Target, a bacterial DUF2281 domain-containing protein: MPDTEEVLRKIFHQLPETQQQTLLDYAEFLSQRYATEAVPVAEYPLDISRPQEESVVKAVRRLSKKYPMLDSKKLFEKTSSFMMRNLIHGEESASLIDEMEVFFEEHYQAYRSERSKD

Starting nanobody (VHH): QVQLQESGGGLVQPGGSLRLSCAASGSTFSILFQGWYRQVPGKERELVATINIDENAYFADSARGRFTISRGNAKNTVYLQMNNLKPEDTAVYYCWSISYGGFFEETWGQGTQVTVSS

Modelled complex:
């Protein structure tokens, strides 16, 4: 039976270059949402300062960089909700970013608690 | 990647109307939010309107009641209908999107000039 990876490789090579890039973009999208393999990461949050002014989008990206150990699946749903509250419902950026900072720190503390059992 | 192409800018008298269009191509399946910003020379870009894939929309105070935002049948094109235009609406208007690619990646169009002259 064909290996799933070999079938994907064959399909990729049959596509024009534009569609090859589209397929790659979709694979990266799925990887960010569903990847199960942990990347070796810092044990503690990185030293990344909060700017005096920033958008909610920039804050999501900054906090994701600050806490690279956190599970992207859990981050995605909540961070999408923060973006919806700002971009669609018009909630103020600074207060949403304050909530987001708390959210990331709480998830980091949960991460630490689970790993303290080794 | 997502690419954005704008059209519809131009010169209009106060009280007039314009319709801006933004065609998205590439990895459009990954788009979460689309919208319009504008920029007056010497000032920061400011939000005008946003829309999500479910067609829920938000408008800045300066646009509410005068502008509408909508998506085309294929959902790859976003329109900004601007009515009752005022001289203070004069700016470069940028199409904008947020996609999952690169974890909430922002993409900007090239900008289209809207001029409302007395």
């Amino acid at each position: 039976m064909p290996d799933t990876e070999e079938v994907l490789r064959k399909i990729f090579h049959q596509l024009p270059e534009t569609q090859q890039q589209t397929l790659l973009d979709y694979a990266e999208f799925l990887s960010q949402r569903y990847a199960t393999e942990a990347v070796p990461v810092a044990e503690y949050p990185l030293d990344i300062s909060r700017p005096q002014e920033e958008s909610v989008v920039k804050a999501v990206r900054r906090l994701s960089k600050k806490y690279p150990m956190l599970d992207s699946k859990k981050l995605f749903e909540k961070t999408s909700s923060f973006m919806m509250r700002n971009l669609i419902h018009g909630e103020e950026s600074a207060s949403l970013i304050d909530e987001m900072e708390v959210f990331f720190e709480e998830h980091y503390q949960a991460y630490r608690s689970e790993r303290s059992k080794d | 990647q997502v690419q954005l192409q704008e059209s519809g800018g131009g010169l209009v008298q106060p009280g007039g109307s314009l319709r801006l269009s933004c065609a998205a191509s590439g990895s459009t399946f990954s788009i979460l939010f689309q919208g319009w910003y504008r920029q007056v020379p010497g000032k920061e870009r400011e939000l005008v309107a946003t829309i999500n894939i479910d067609e829920n929309a938000y408008f800045a105070d300066s646009a509410r009641g005068r502008f509408t935002i909508s998506r085309g049948n294929a959902k790859n094109t976003v329109y900004l209908q601007m009515n009752n235009l005022k001289p203070e609406d004069t700016a470069v208007y940028y199409c904008w999107s947020i996609s999952y690619g690169g974890f909430f990646e922002e993409t900007w169009g090239q900008g289209t000039q809207v001029t409302v002259s007395s």

The site was largely helical and hydrophobic. Target Met83, Met84, Leu87 and Ile88 formed a patch covered by binder Phe33 in CDR1, Thr50, Asn52 and Tyr58 in CDR2, and Trp96 in CDR3. The rest of CDR3 lay across target Val57, Val60, Arg61, Phe76 and Thr79, while CDR1 also reached target Asp25 and Tyr26.

Numbering is sequential along each chain, and residues belong to the binder unless marked as the target's. All structures and binding effects described here were predicted by computation, not measured in a laboratory. Each mutant was compared with its parent sequence, the best design at that point.

Mutant 1, combining Ile51→Leu, Ala57→Leu and Gly102→Asp, was predicted to be neutral for binding. Positions 51 and 57 had only grazed target Ile88. Backbone hydrogen bonds from Gly102 and Phe103 to target Arg61 were lost, while Ser30 gained a contact with target Phe29 that may have compensated. The starting design remained the parent.

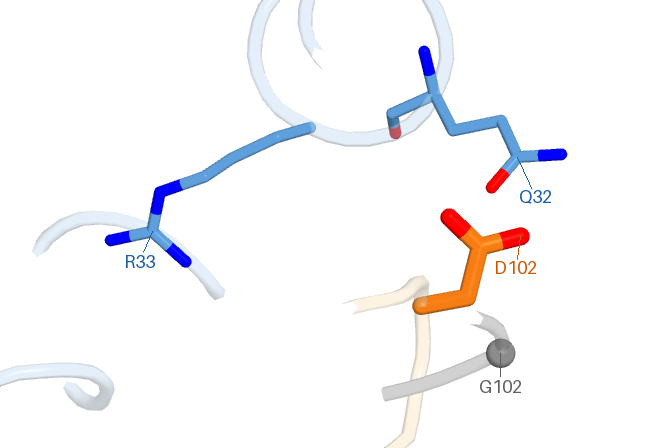
Gly102→Asp near target Gln32 and Arg33, with the old binder laid onto the new pose, the old residue in gray, the new in orange and the target's residues in blue. In every panel, a dashed line is a polar contact in that particular model; the discussion ignores those that don't recur across predictions.

Mutant 2, bearing Phe29→Met, Phe103→Gln and Phe104→Asn, fell far below the parent sequence in predicted binding. Phe104 had rested against target Val60, Phe76, Thr79 and Met83, Phe103 against target Val60 and Ser64, and binder Phe29 against target Asp25 and Tyr26. The mutant could not be placed reliably, but polar amides would plausibly cover the hydrophobic surface under CDR3 less well than aromatic rings.

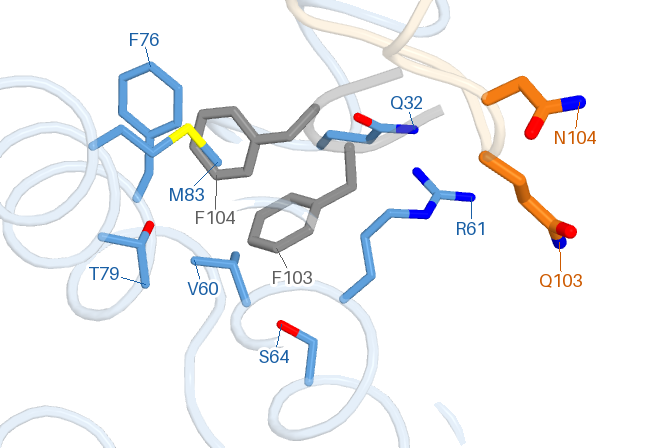
Phe104→Asn and Phe103→Gln, laid onto the parent's pose, near target Val60, Arg61, Phe76 and Met83.

Once Phe29→Ser, Asn52→Tyr and Asn56→Val were made, mutant 3 was modelled to grip the target more loosely than the parent. Serine removed the ring that had met target Asp25 and Tyr26, and both CDR2 mutations lay beside target Ile88. With no dependable structure, the loss could not be traced to either loop.

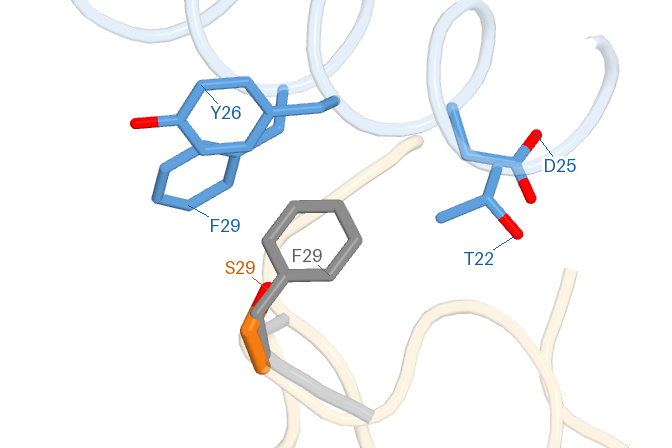
Binder Phe29→Ser, laid onto the parent's pose, near target Thr22, Asp25, Tyr26 and Phe29.

In mutant 4, Thr50→Val, Asn52→Val and Tyr100→Val were expected to weaken binding. Thr50 had hydrogen-bonded to the backbone of target Leu87, and valine has threonine's shape without its hydroxyl. Asn52 had touched target Ile88, and Tyr100 target Phe29 and Phe76. The missing hydroxyl was one possible cause, although the binding mode was uncertain.

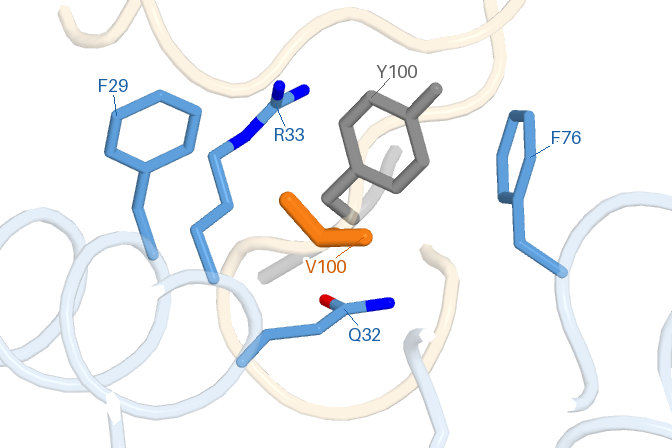
Tyr100→Val with target Phe29, Gln32, Arg33 and Phe76.

With Ser27→Arg, Phe33→Ser and Tyr100→Phe in place, mutant 5 appeared in the prediction to bind far less well than the parent. Phe33 had spanned target Met83, Met84, Leu87 and Ile88, a surface that serine is probably too small and polar to cover. Ser27, which had hydrogen-bonded to target Asp25, and the Tyr100 hydroxyl were also gone. No trustworthy complex emerged.

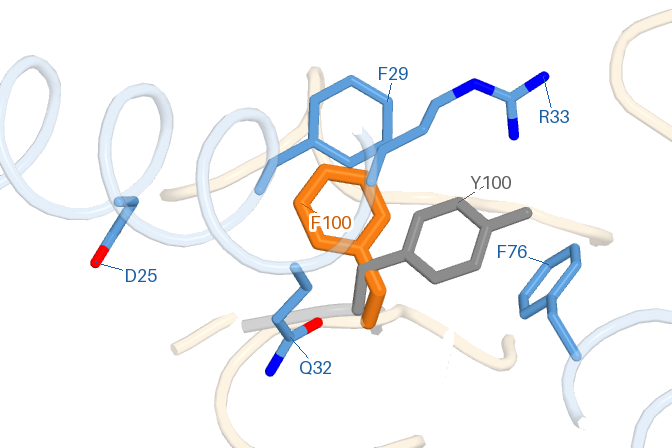
Tyr100→Phe with target Asp25, Phe29, Gln32, Arg33 and Phe76.

Given Ser27→Gly, Phe33→Tyr and Tyr58→Glu, the computed binding of mutant 6 dropped sharply. Its placement was unresolved, so only the old contacts offered clues. A hydroxyl at position 33 may have been costly to bury among nonpolar side chains, and glutamate removed the ring that had lain along target Ile88, His89 and Gly90.

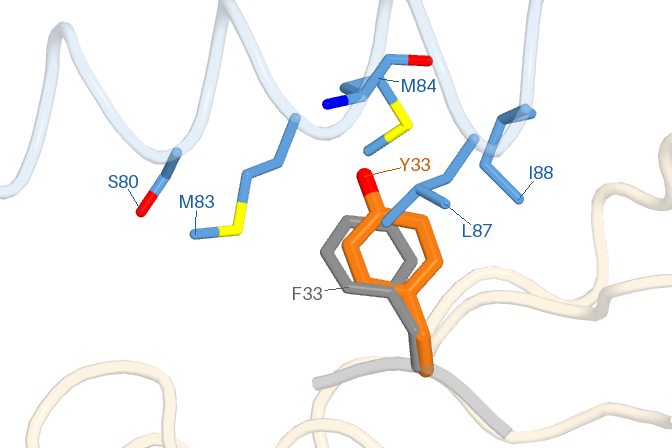
Phe33→Tyr, laid onto the parent's pose, near target Met83, Met84, Leu87 and Ile88.

Mutant 7, combining Ser27→Val, Tyr58→Phe and Glu105→Ala, came out neutral for predicted binding. Phe58 kept the contacts with target Ile88, His89 and Gly90, and position 105 still only brushed target Arg61. The Ser27 hydrogen bond to target Asp25 disappeared, while Leu32 gained target Phe76 and Asn52 gained target Met84. Neither removed hydroxyl seemed essential, and the parent was retained.

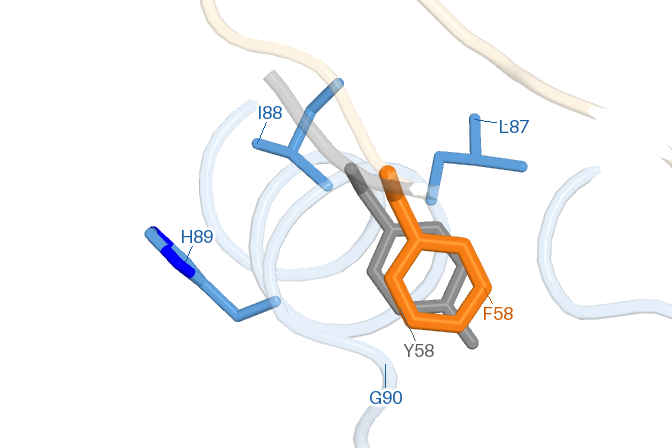
Tyr58→Phe with target Leu87, Ile88, His89 and Gly90.

Mutant 8, bearing Ser27→Thr, Tyr58→Arg and Tyr100→Ala, outperformed the parent sequence in predicted binding. Arg58 hydrogen-bonded to the backbone of target Asn86 and lay along target Leu87, Ile88 and Gly90, an arrangement suited to a long side chain tipped with hydrogen-bond donors. Positions 27 and 100 lost their steady contacts, and the binder shifted, with Asn52 and Asn56 now meeting target Met84. The gain may have come from this closer CDR2 engagement, though no single mutation could be credited. This mutant became the parent.

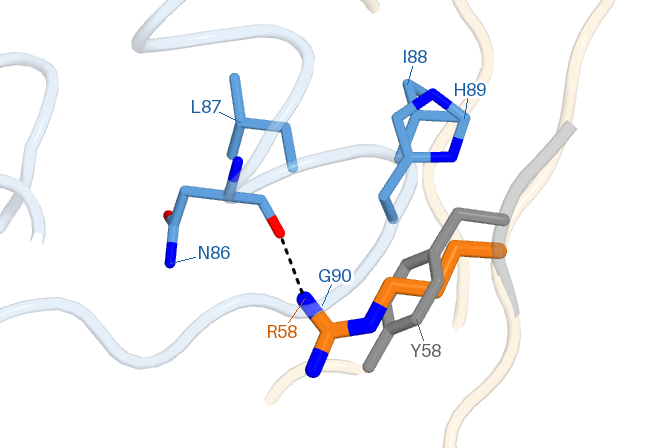
Tyr58→Arg with target Asn86, Leu87, Ile88, His89 and Gly90.

Once Leu32→Asp, Asn52→Leu and Phe103→His were made, mutant 9 was modelled to hold the target far more loosely than its parent. Asn52 had contacted target Met84 and Ile88, and Phe103 target Arg61 and Ser64. Leu32 had no steady partner, but aspartate put a charge directly beside Phe33. Added polarity near the hydrophobic interface was a possible cause, with no reliable structure to confirm it.

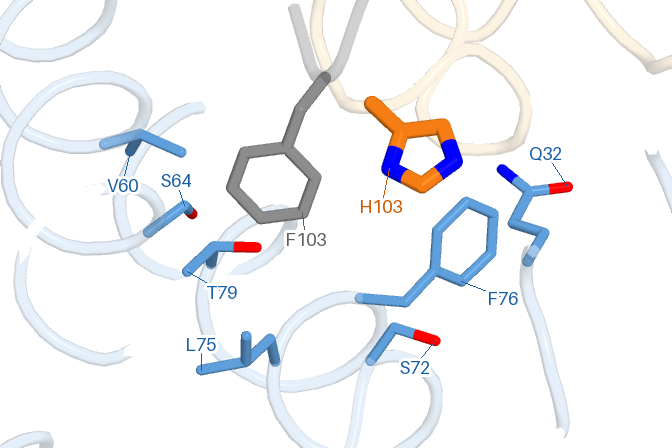
Phe103→His with target Val60, Ser64, Leu75, Phe76 and Thr79.

In mutant 10, Asn52→Tyr, Gly101→Asp and Phe104→Trp were expected to improve binding. Trp104 kept target Val60, Phe76 and Met83, added target Thr79 and Ser80, and hydrogen-bonded to that threonine. An indole offers more surface than a phenyl ring as well as an NH donor, which plausibly suited this hydrophobic patch edged with hydroxyls. Tyr52 retained target Met84 and Ile88, and Asp101 made no steady contact. Elsewhere, Ile98 gained target Met83 and Asn56 lost target Met84. All three mutations were carried forward, their separate contributions unknown.

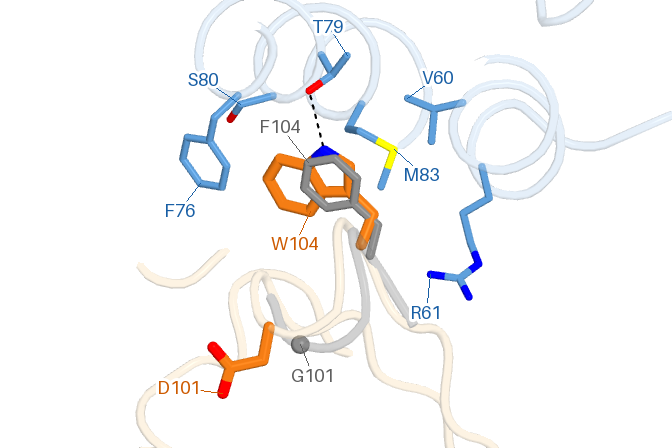
Phe104→Trp and Gly101→Asp with target Val60, Phe76, Thr79, Ser80 and Met83.

With Tyr52→Phe, Asn56→Ile and Arg58→Ala in place, mutant 11 appeared far weaker than the parent in the prediction. Alanine could not reproduce the reach of Arg58 to the backbone of target Asn86, and the other mutations stripped polar groups from beside target Ile88. The complex was too uncertain to show which change mattered.

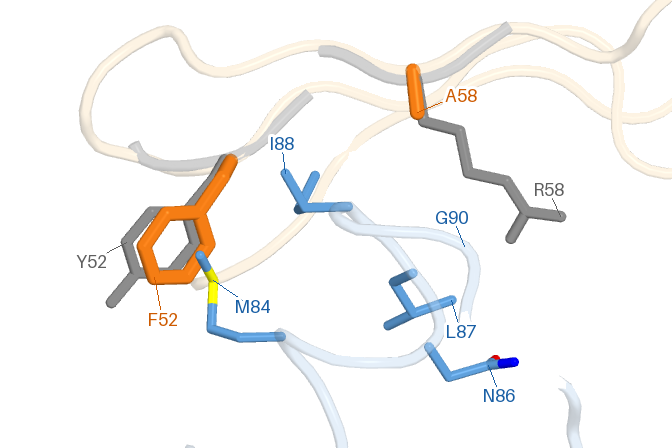
Arg58→Ala and Tyr52→Phe, laid onto the parent's pose, near target Met84, Asn86, Ile88 and Gly90.

Given Ile51→Gln, Tyr52→Ile and Glu106→Ser, the computed binding of mutant 12 fell steeply. Tyr52 had covered target Met84 and Ile88, while Glu106 had touched target Val57 and formed a salt bridge with target Lys58. Ile51 had hardly met the target, so glutamine there may have acted through the binder's own fold. No settled arrangement was found.

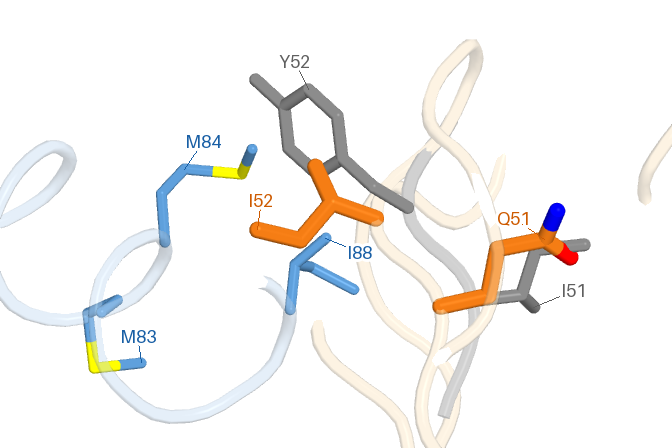
Tyr52→Ile and Ile51→Gln, laid onto the parent's pose, near target Met83, Met84 and Ile88.

Mutant 13, combining Arg58→Gly, Ile98→Leu and Ala100→Trp, was a predicted winner for binding. Ala100 had touched only target Phe76 in the parent, whereas Trp100 extended across target Ser72, Lys73 and Phe76. Leu98 kept target Val57 and Met83, Leu32 gained target Phe76, and Thr50 settled against target Leu87. The Gly102 backbone hydrogen bond moved from target Arg61 to target Ser72, and Phe103 left target Val60 and Arg61. Gly58 gave up the bond to target Asn86, which was therefore not indispensable, and the broader CDR3 packing may have outweighed its loss. This mutant became the parent sequence.

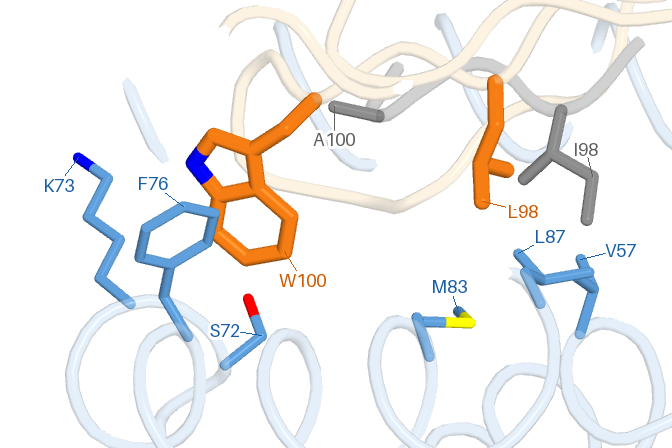
Ile98→Leu and Ala100→Trp with target Val57, Ser72, Lys73, Phe76 and Met83.

Mutant 14, bearing Phe33→Arg, Ile51→Leu and Asp101→Glu, greatly underperformed the parent in predicted binding. It had no reliable placement. Ile51→Leu had been tolerated in mutant 1, and glutamate preserved the charge of Asp101, which by now touched target Phe29. The likeliest cause was thus Arg33, a charged group where a ring had covered the target's methionine, leucine and isoleucine side chains.

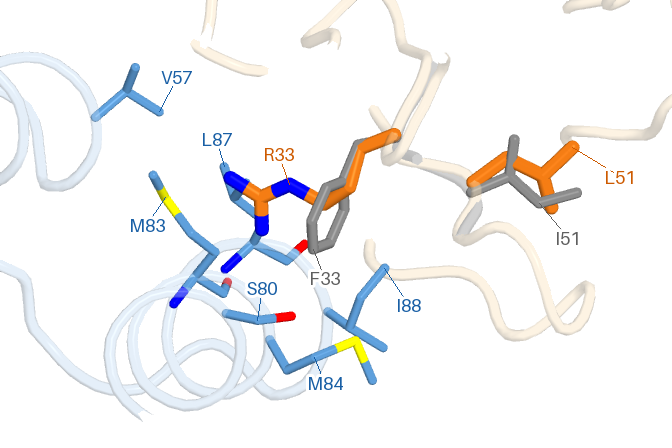
Phe33→Arg and Ile51→Leu, laid onto the parent's pose, near target Met83, Met84, Leu87 and Ile88.

Once Tyr52→Leu, Trp104→Asp and Glu106→Tyr were made, mutant 15 was modelled to grip far more loosely than the parent. A short carboxylate was probably a poor substitute for the indole against target Val60, Phe76 and Met83. The contacts of Tyr52 with target Met84 and Ile88, and of Glu106 with target Val57, were also at stake, and the new interface could not be defined.

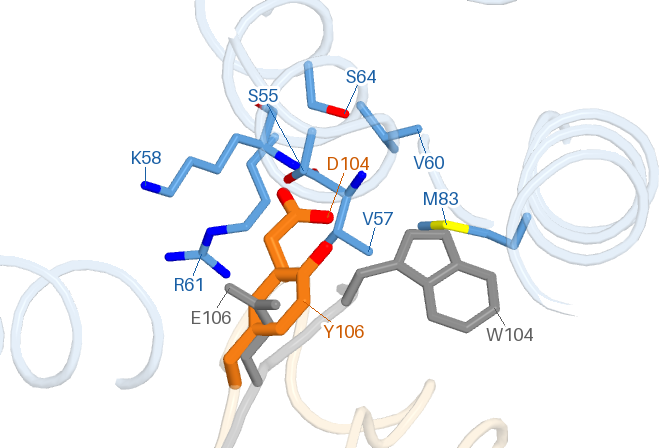
Trp104→Asp and Glu106→Tyr, laid onto the parent's pose, near target Val57, Lys58, Val60, Arg61 and Met83.

In mutant 16, Gly58→Asp, Trp100→Ser and Glu105→Ser were expected to weaken binding severely. Positions 58 and 105 had made only glancing contacts, whereas Trp100 had covered target Ser72, Lys73 and Phe76. Losing that ring may have contributed, but earlier parents had managed with alanine there, so the new charge at position 58 was also suspect. The predicted structure was inconclusive.

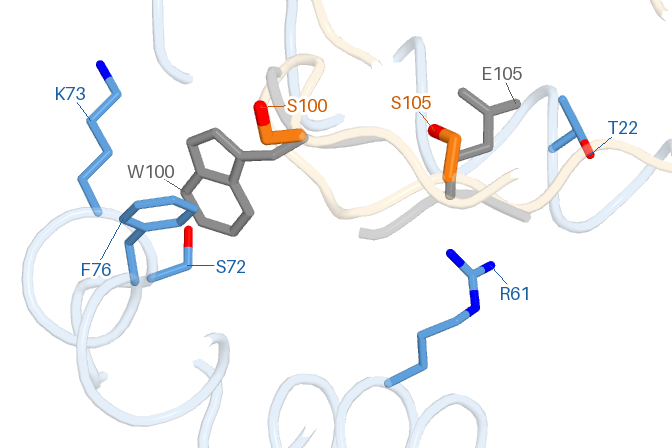
Trp100→Ser and Glu105→Ser, laid onto the parent's pose, near target Arg61, Ser72, Lys73 and Phe76.

With Leu32→Met, Gly58→Ser and Glu105→Val in place, mutant 17 appeared in the prediction to underperform the parent. Met32 still met target Phe76, and Val105 still grazed target Arg61. Ser58 gained a hydrogen bond to the backbone of target Ile88, but Thr50, now also touching that residue, lost its bond to target Leu87, and Trp100 lost target Lys73. The new hydrogen bond apparently did not repay these losses.

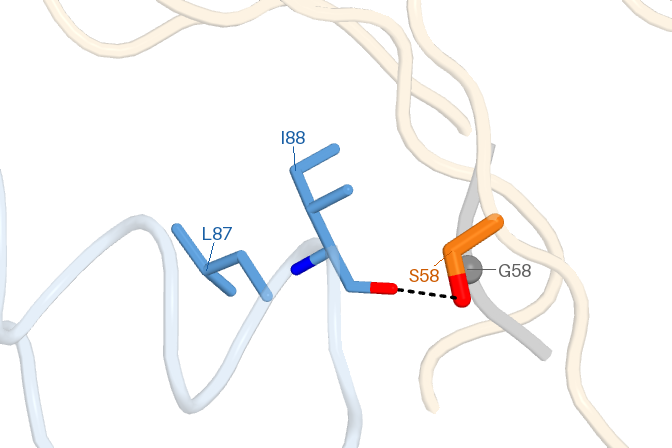
Gly58→Ser with target Leu87 and Ile88.

Given Phe33→Leu, Gly58→Asp and Asp101→Tyr, the computed binding of mutant 18 dropped far below the parent's. Leucine, although nonpolar, may have been too small to replace the ring between target Met83 and Ile88. The mutant also put a charge near target Leu87 and altered the residue facing target Phe29, and without a credible complex these effects were inseparable.

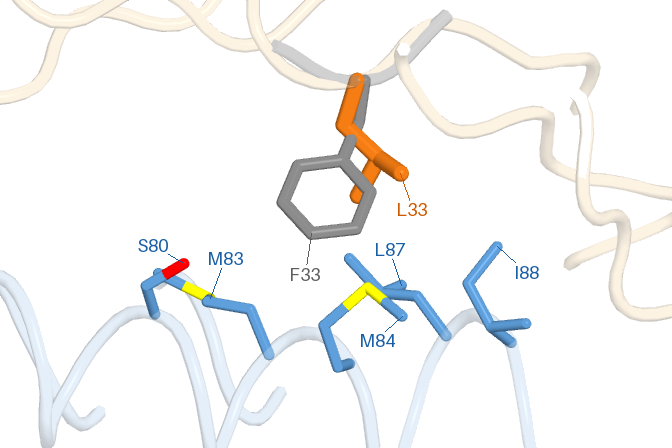
Phe33→Leu, laid onto the parent's pose, near target Met83, Met84, Leu87 and Ile88.

Mutant 19, combining Tyr52→Trp, Phe103→Tyr and Glu106→Ile, was a predicted loser by a wide margin. Tyr52 had contacted target Met84 and Ile88, Phe103 target Phe29, and Glu106 target Val57. Both rings remained aromatic and isoleucine could in principle pack against valine, so the old contacts did not explain the result, and the new ones were undetermined.

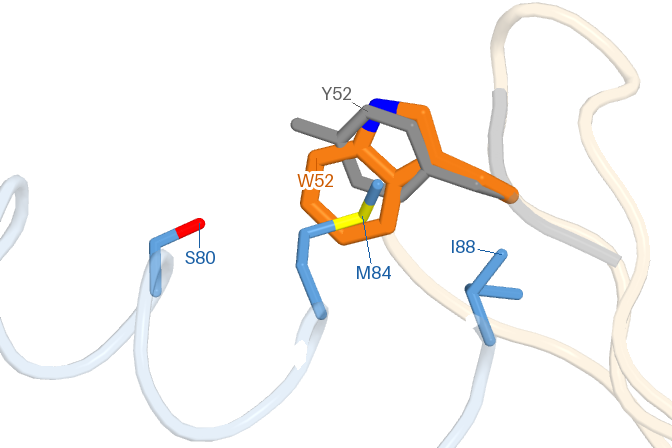
Tyr52→Trp, laid onto the parent's pose, near target Ser80, Met84 and Ile88.

The best design overall was mutant 13: QVQLQESGGGLVQPGGSLRLSCAASGTTFSILFQGWYRQVPGKERELVATIYIDENAGFADSARGRFTISRGNAKNTVYLQMNNLKPEDTAVYYCWSLSWDGFWEETWGQGTQVTVSS

It differed from the start by Ser27→Thr, Asn52→Tyr, Tyr58→Gly, Ile98→Leu, Tyr100→Trp, Gly101→Asp and Phe104→Trp. Its predicted binding was far better than that of the starting design, and its interface was modelled with confidence.

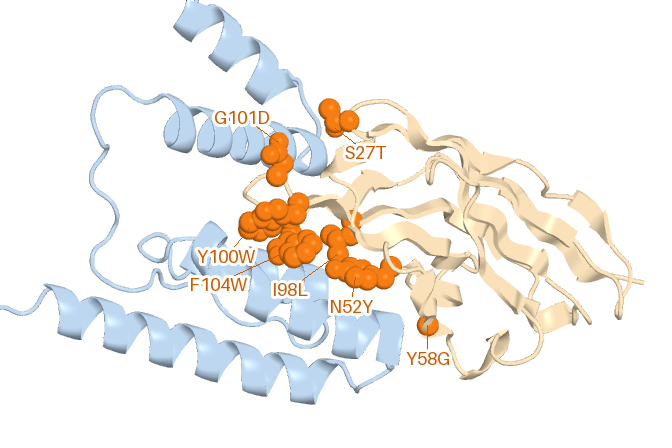
The whole final complex, with the target in pale blue, the binder in pale orange and the side chains that differ from the start as orange spheres.

Because mutations always came in threes, preferences at single positions remained inferences. The predictions favored aromatic cover of two adjoining hydrophobic surfaces. On target Met83, Met84, Leu87 and Ile88, this meant phenylalanine at 33, supported by Tyr52, Trp96 and a Thr50 hydrogen bond to the target backbone. Around target Phe76, it meant tryptophan at 104, spanning target Val60 to Met83 and hydrogen-bonding to target Thr79, and tryptophan at 100, reaching target Ser72 and Lys73. Leucines at 32 and 98 filled out the packing, Asp101 and Phe103 met target Phe29, and Glu106 met target Val57.

The hydrogen bonds to target Asp25 and Asn86 could be given up, and position 58 accepted an aromatic ring, arginine or glycine, depending on the accompanying mutations. The predictions argued against replacing Phe33, even with tyrosine or leucine, against a small polar residue at 104, against an acidic residue at 58, and against replacing Phe103 or Glu106. Every mutant that included one of these changes was computed to bind far less well than its parent.